# Mutating a nanobody against a DUF2141 domain-containing protein

The target is a DUF2141 domain-containing protein from Ruegeria.

Target sequence: MIKTAFFAGLMALAASQATAGDIQIDITGVDAGRGGVIHVLAFDDKTAFDQSQMAKIVGYAKIPASGSTVSGTLENQKPGQLAIMIHHDQNDNGQFEMKGPIPQEGWAYSKGAGVRSLPAFEDAAIEYDGNTSSLGLKMNYAN

Starting nanobody, numbered sequentially along the chain: DVQLQASGGGSVQAGGSLRLSCVASQNIKKVLVFGWYRQVPGSQRERVALIFGTEVYLAGSVEGRFTISRDNAKNSIYLQMNNLKPEDSAVYYCRAFDEKGYWGQGTQVTVSS

Predicted structure:
Amino acid sequence: MIKTAFFAGLMALAASQATAGDIQIDITGVDAGRGGVIHVLAFDDKTAFDQSQMAKIVGYAKIPASGSTVSGTLENQKPGQLAIMIHHDQNDNGQFEMKGPIPQEGWAYSKGAGVRSLPAFEDAAIEYDGNTSSLGLKMNYAN
Amino acid sequence: DVQLQASGGGSVQAGGSLRLSCVASQNIKKVLVFGWYRQVPGSQRERVALIFGTEVYLAGSVEGRFTISRDNAKNSIYLQMNNLKPEDSAVYYCRAFDEKGYWGQGTQVTVSS
Repeated sequence: MIKTAFFAGLMALAASQATAGDIQIDITGVDAGRGGVIHVLAFDDKTAFDQSQMAKIVGYAKIPASGSTVSGTLENQKPGQLAIMIHHDQNDNGQFEMKGPIPQEGWAYSKGAGVRSLPAFEDAAIEYDGNTSSLGLKMNYAN
Repeated sequence: DVQLQASGGGSVQAGGSLRLSCVASQNIKKVLVFGWYRQVPGSQRERVALIFGTEVYLAGSVEGRFTISRDNAKNSIYLQMNNLKPEDSAVYYCRAFDEKGYWGQGTQVTVSS
């Protein structure tokens, strides 16, 4: 007998998807005494990530290893799956090898992956919505 | 700060070639990552080519036609564009990924059929 019409859909329209956005990467646990720089790499492709195909990254930031917490920005990242890989390049020599032996320098992956073994893309991949956001990662060192 | 000057754009007929240059104001020897991007009005910038150390990437739409290279002695990054097509028409930008991530000025490429 009584029609209850709810116009609840209007508030849902405020949650629009962005076409691309910036991701601030906050890195903790950095041993600044080692010097050098930190490379932040983003992959959106499983094969590229799993095989360390560095030229197929979709995002990159270079951050001075200047404190125990440092930050950088991955600009213009499209929505979808992203896996973040971090390498502390202590001598700033540009040598970046992710296919061979386990790195002798600092490393991190998104979702805290890769502490005990090399992660697959799925272990590190986050679902990015395209909005401006931030992500925290903690650096690991083997000694 | 690294400043970039892009040049080499212009008008060509389909099938023609152009060489884009991006000259940095400072030494680029320690800059690991460089890229070329393009943008048409109303769209976002799209990655065309990337150098990561000694590895190179080319977008599928330009693979086999474009080549990216760097010459550290000249502080320069190049994009050689062969067999140009009308769909390659865009403003092309270069970018150095140093600590501050600077963009170069754009250079217009126009390919007529």

All structures and binding effects here are computed predictions, and experiments might show something different.

## Step 1: F52Y

F52Y yields a binder that is predicted to grip the target far more firmly than the starting design does. The binder's Phe52, in CDR2, lies against a largely hydrophobic patch of the target: Leu41 and Tyr60 on strands, Met54, Ala55 and Ile57 in a loop, and Phe96. Tyrosine keeps the aromatic ring that suits such a surface and holds on to all these neighbours except Phe96.

The only chemical addition is a hydroxyl, and no hydrogen bond appears for it, so the contacts do not explain the gain. The Tyr52 design becomes the running best.

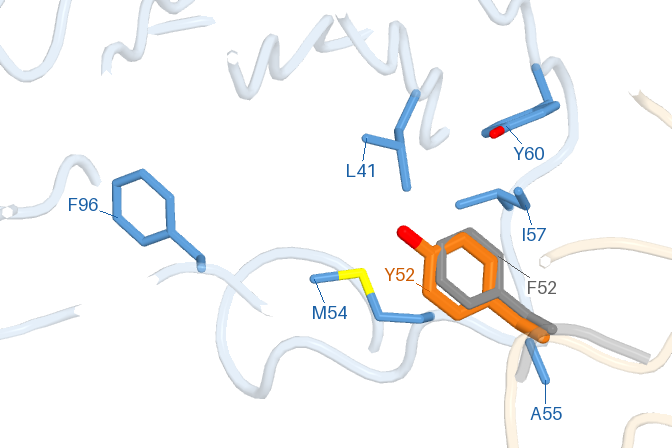
F52Y beside target Leu41, Met54, Ala55, Ile57, Tyr60 and Phe96, with the old side chain in gray, the new one in orange and the target's residues in blue. In every panel, a dashed line is a polar contact in that particular model; a bond that most other predictions lack is treated as absent in the text.

## Step 2: E55I + V56D

If E55I + V56D is engineered into this binder, the target is expected to find it a much looser partner. In CDR2, the binder's Glu55 hydrogen-bonds to the backbone of target Met54 and Ala55 and rests against Met54, while its neighbour Val56 only grazes target Ala55.

Isoleucine has no side-chain group that can make those bonds, and aspartate puts a charge where a small hydrocarbon was. The variant cannot be placed reliably on the target. Losing the hydrogen bonds is a plausible cause, but the two mutations cannot be judged separately. Neither is kept.

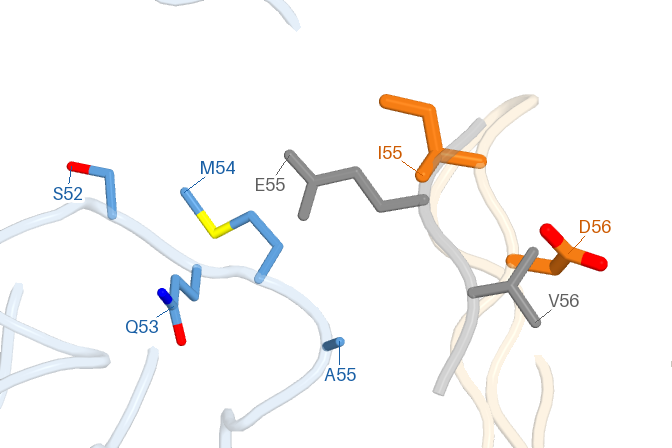
E55I + V56D near target Ser52, Gln53, Met54 and Ala55.

## Step 3: Y52K + D98G

For Y52K + D98G, predicted affinity falls far below that of the running best. Lysine replaces the binder's Tyr52 ring with a flexible, positively charged chain, which is probably a poor match for the target's hydrophobic patch. Glycine removes the side chain of Asp98, a CDR3 residue that only brushes target Lys62, and allows the backbone more freedom.

No dependable binding arrangement emerges. The ring has more contact to lose, though either mutation could contribute, and both are dropped.

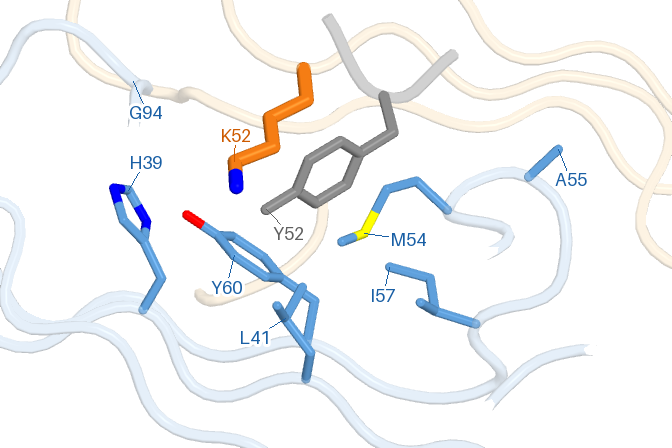
Y52K among target His39, Leu41, Met54, Ala55, Ile57, Tyr60 and Gly94.

## Step 4: R95H + D98R

R95H + D98R gives a binder with a weaker modelled grip than the running best. Both positions are in CDR3. The binder's Arg95 forms a salt bridge with target Glu75, whereas histidine, shorter and mostly uncharged, makes no lasting contact. Arg98 skims target Lys62 as Asp98 did, but now sets like charges near each other.

Elsewhere, binder Leu32 gains contact with target Tyr60, and binder Glu99 comes away from target Pro64. Poorer charge matching could account for the decline, though the share of each mutation is unknown. The running best stands.

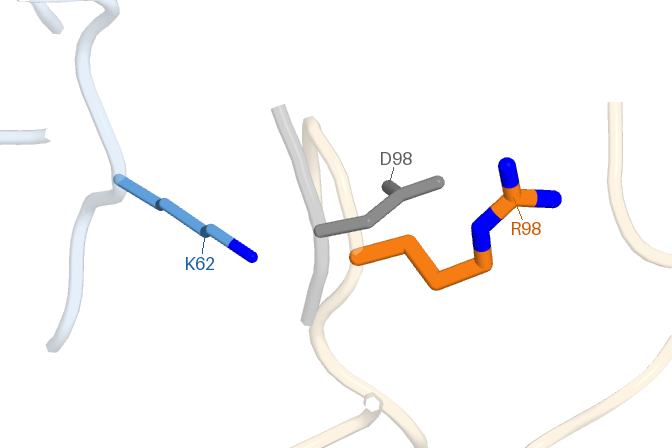
D98R next to target Lys62.

## Step 5: Y52F + L58Y

With Y52F + L58Y in place, the target should find the binder a looser partner, according to the prediction. Restoring the binder's Phe52 brings back the contact with target Phe96 and preserves the rest of the patch. At binder position 58, also in CDR2, neither leucine nor tyrosine touches the target consistently.

The direction agrees with step 1, where tyrosine outperforms phenylalanine, although an indirect effect of Tyr58 cannot be excluded. The pair is set aside.

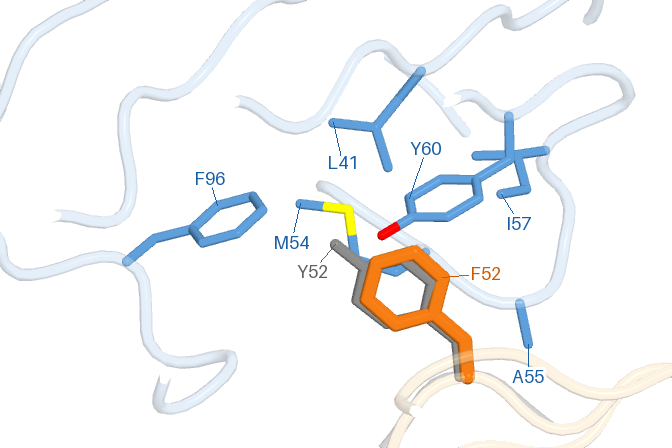
Y52F with target Leu41, Met54, Ala55, Ile57, Tyr60 and Phe96.

## Step 6: E55Y

E55Y leaves computed affinity greatly diminished relative to the running best. The binder's Glu55 carboxylate, which accepts hydrogen bonds from the backbone of target Met54 and Ala55, gives way to a bulky ring with a single hydroxyl. The model no longer settles on a position for the binder.

Because this mutation comes alone, it shows that the predicted interface is sensitive to position 55. Tyrosine can form hydrogen bonds, but probably not with the geometry this target loop requires. Glu55 stays.

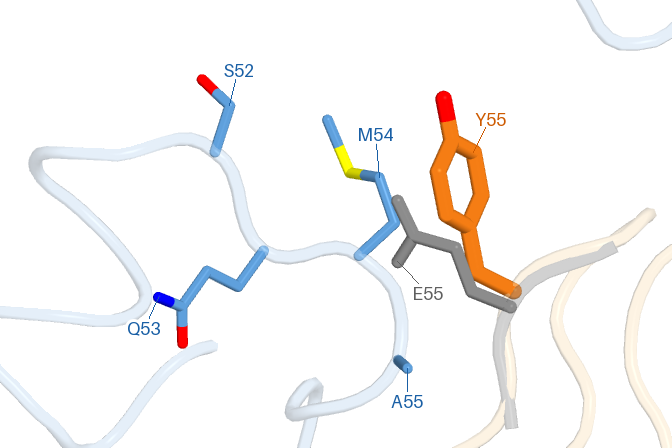
E55Y beside target Ser52, Gln53, Met54 and Ala55.

## Step 7: Y52F + E55D

Y52F + E55D produces a binder expected to hold the target far less firmly than the running best. Both mutations look conservative: binder position 52 stays aromatic and position 55 stays acidic. Even so, the docked arrangement becomes uncertain.

Phe52 is compatible with a defined interface in the starting design and in step 5, so suspicion falls on Asp55 or on the combination. Aspartate is one methylene shorter than glutamate and may fail to reach the backbone of target Met54 and Ala55. Neither mutation goes forward.

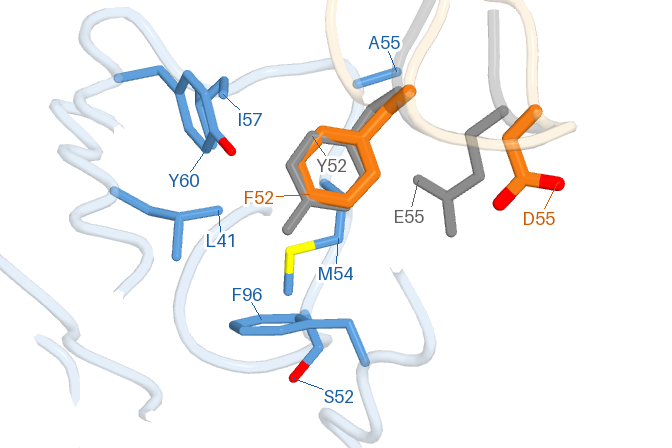
Y52F + E55D with target Leu41, Ser52, Met54, Ala55, Ile57, Tyr60 and Phe96.

## Step 8: Y52A + E55F

Build in Y52A + E55F, and the prediction is a much looser partner for the target. Alanine cuts the binder's Tyr52 back to a methyl group, too small to span the patch from target Leu41 to Tyr60. Phenylalanine at binder position 55 has no polar atoms in its side chain to offer the target backbone.

The variant has no trustworthy placement. Adding a ring at 55 apparently does not make up for removing one at 52, though their separate costs are unknown. Both are discarded.

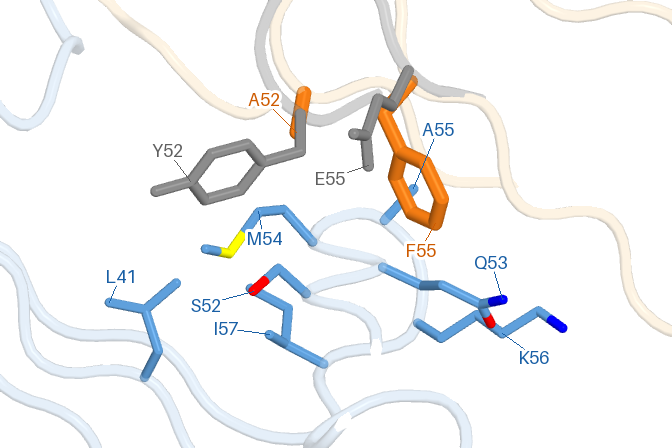
Y52A + E55F laid onto the earlier design's pose, with target Leu41, Ser52, Gln53, Met54, Ala55, Lys56 and Ile57.

## Step 9: Y57V

Under Y57V, modelled affinity drops steeply from the running best. The binder's Tyr57, in CDR2, lies against Ala55 and Lys56 of the target loop. Valine is short, branched and entirely nonpolar, and with it the way the two proteins meet is left unresolved.

One reading is that valine can neither cover the lysine's hydrocarbon chain as a ring does nor interact with its charged tip. Tyr57 remains in the running best.

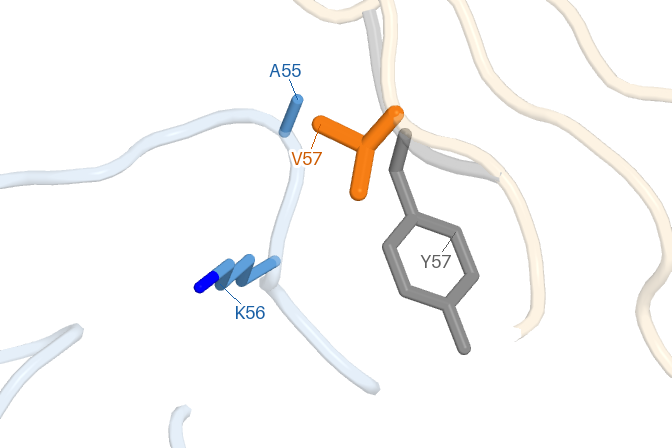
Y57V laid onto the earlier design's pose, beside target Ala55 and Lys56.

## Step 10: L32D

L32D yields a binder whose predicted grip is far weaker than that of the running best. The binder's Leu32, in CDR1, sits against target Gly94, where the absence of a side chain lets a hydrophobic group approach the backbone. Aspartate gives up that contact and forms a salt bridge with target Lys62, while binder Glu99 loses its contact with target Pro64.

A new salt bridge is therefore no guarantee of improvement. Here it probably fails to repay the lost packing and the cost of stripping water from a charge. Leu32 is retained.

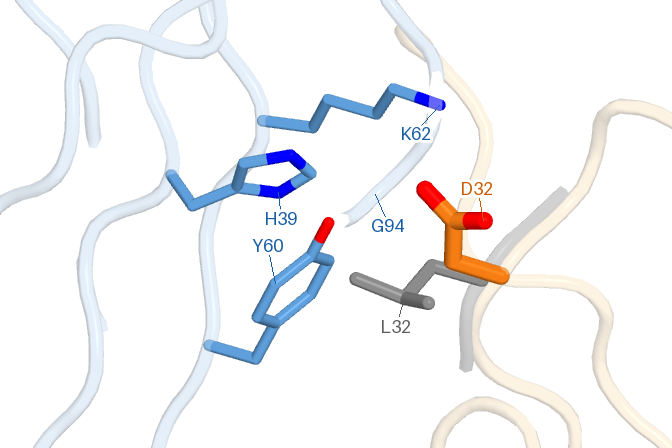
L32D near target His39, Tyr60, Lys62 and Gly94.

## Step 11: L32A

If the binder carries L32A, the target is predicted to find it a looser partner. Alanine makes no persistent contact where the binder's Leu32 met target Gly94, and in CDR2, binder Leu50 slips off target Ile57.

The decline is milder than with aspartate. Together, the two results suggest that removing leucine's bulk has a cost, and that putting a negative charge there adds to it. The running best is unchanged.

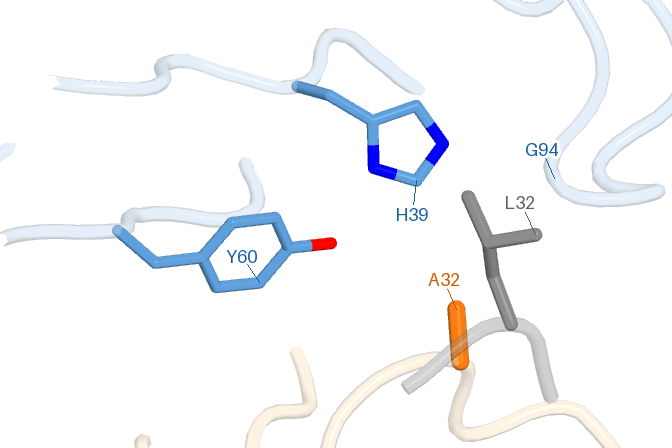
L32A near target His39, Tyr60 and Gly94.

## Step 12: V33A + F97Y

For V33A + F97Y, expected affinity is sharply reduced against the running best. The binder's Val33 in CDR1 and Phe97 in CDR3 both press on target Tyr60. Alanine withdraws hydrophobic bulk from one contact, while tyrosine adds a polar hydroxyl to the other.

The model offers no convincing complex. Disturbed packing around Tyr60 is a reasonable inference, but it cannot be assigned to either mutation alone, and neither is adopted.

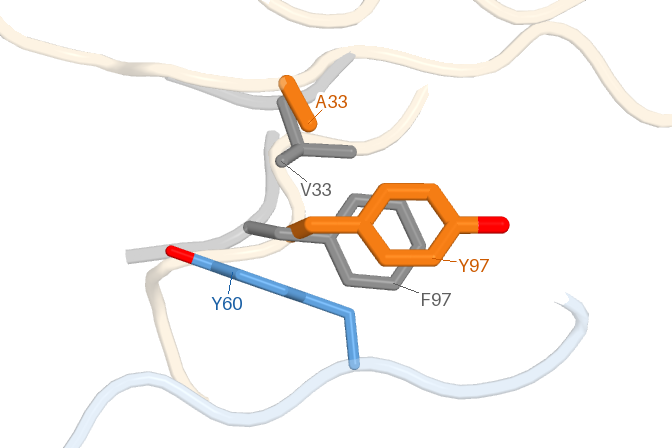
V33A + F97Y laid onto the earlier design's pose, around target Tyr60.

## Step 13: F97M

F97M gives a binder that, in the prediction, grips the target more firmly than the running best. Like the phenylalanine it replaces, the binder's Met97 lies against target Tyr60. Methionine is hydrophobic but flexible, and its sulfur interacts well with aromatic rings, so it may fit this tyrosine more comfortably.

In CDR1, binder Lys30 also picks up a hydrogen bond to the backbone of target Asp92, a contact seen in the starting design. Met97 joins Tyr52 in the running best.

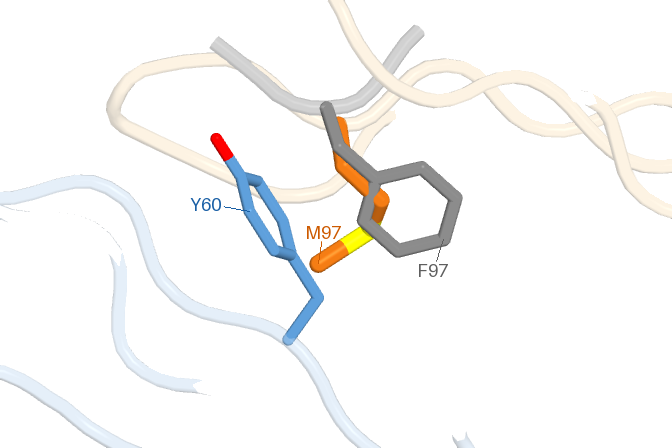
F97M against target Tyr60.

## Step 14: Y52G

Introduce Y52G, and the target is expected to find the binder a far looser partner. Glycine removes the whole side chain with which the binder's Tyr52 covers target Leu41, Met54, Ala55, Ile57 and Tyr60. No well-defined complex is predicted.

Unlike the lysine and alanine variants, this one isolates position 52. It supports the idea that the ring anchors the interface, although glycine may also loosen CDR2 itself. Tyr52 is kept.

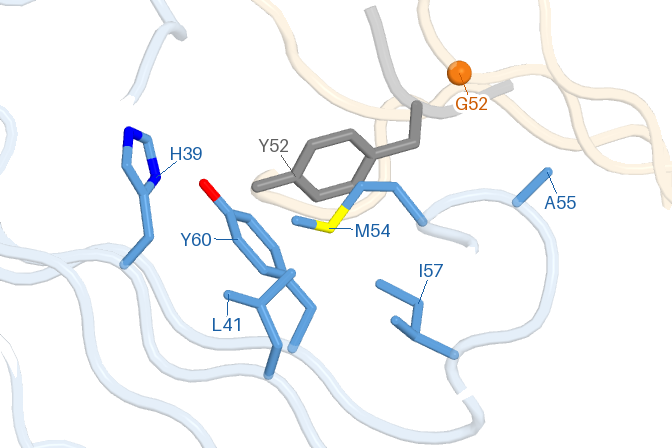
Y52G with target His39, Leu41, Met54, Ala55, Ile57 and Tyr60.

## Step 15: Y52F

With Y52F alone, computed affinity is lower than in the running best. The binder's Phe52 again covers the hydrophobic patch and reaches target Phe96, and the binder's framework residue Arg47 gains contact with target Lys56.

The preference for tyrosine thus holds with Met97 present, even though phenylalanine touches more of the target. The contacts still do not reveal why the hydroxyl helps. The reversal is not carried forward.

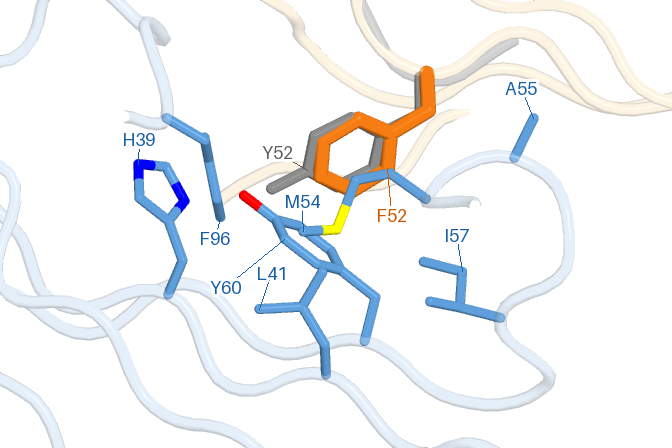
Y52F among target His39, Leu41, Met54, Ala55, Ile57, Tyr60 and Phe96.

## Step 16: Y57D + G101T

Y57D + G101T yields a binder predicted to grip the target much more firmly than the running best. The binder's Asp57 keeps tyrosine's contacts with target Ala55 and Lys56 and adds a salt bridge to Lys56. In CDR3, Thr101 lightly touches target Glu75, where glycine had no regular contact.

Meanwhile, binder Arg95 loses its salt bridge to target Glu75, and binder Lys30 its hydrogen bond to the backbone of target Asp92. The new charge pair is an appealing explanation, and it fits the poor showing of valine, which cannot form one. However, threonine may also help by stiffening CDR3, so the credit belongs to the pair. Both are kept.

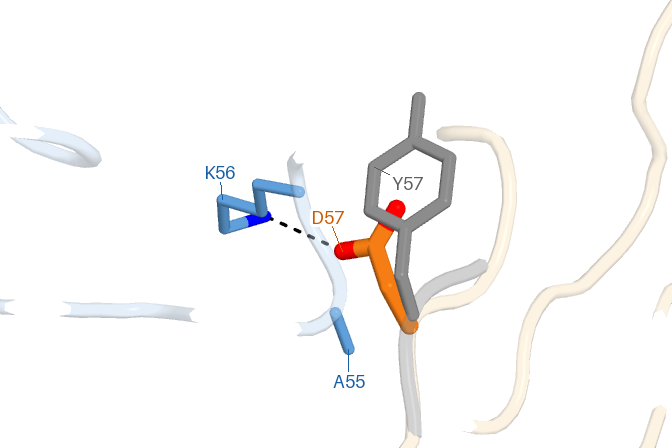
Y57D beside target Ala55 and Lys56.

## The final design

The best design overall carries F52Y + Y57D + F97M + G101T. It is predicted to bind far more strongly than the starting nanobody, and its interface is modelled with confidence.

Final sequence: DVQLQASGGGSVQAGGSLRLSCVASQNIKKVLVFGWYRQVPGSQRERVALIYGTEVDLAGSVEGRFTISRDNAKNSIYLQMNNLKPEDSAVYYCRAMDEKTYWGQGTQVTVSS

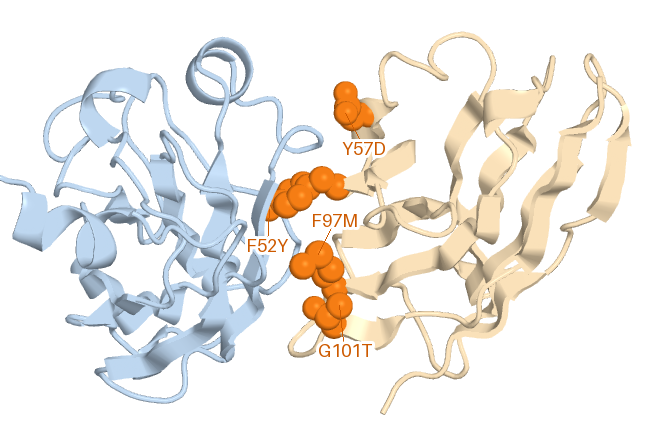
The whole final complex, with the target in pale blue, the binder in pale orange and the side chains that differ from the start as orange spheres.

## What this target wants from a binder

The predictions favor a CDR2 closely matched to the target loop from Met54 to Ile57. Binder position 52 does best with tyrosine over the hydrophobic patch, with phenylalanine second. Position 55 favors glutamate, which reaches the loop's backbone. At 57, aspartate pairs with target Lys56, though it is tested only alongside Thr101. Binder Leu50 and Arg47 complete the hold on this loop.

Around target Tyr60, the favored design presents hydrophobic side chains, Val33 and Met97, with Leu32 nearby against target His39 and Gly94. Complementary charges accompany this packing: binder Lys30 pairs with target Asp92, and binder Asp98 with target Lys62.

The predictions argue against removing the ring at binder position 52, replacing Glu55, placing valine at 57, or making position 32 small or acidic. They favor a salt bridge that adds to existing packing over one gained at its expense.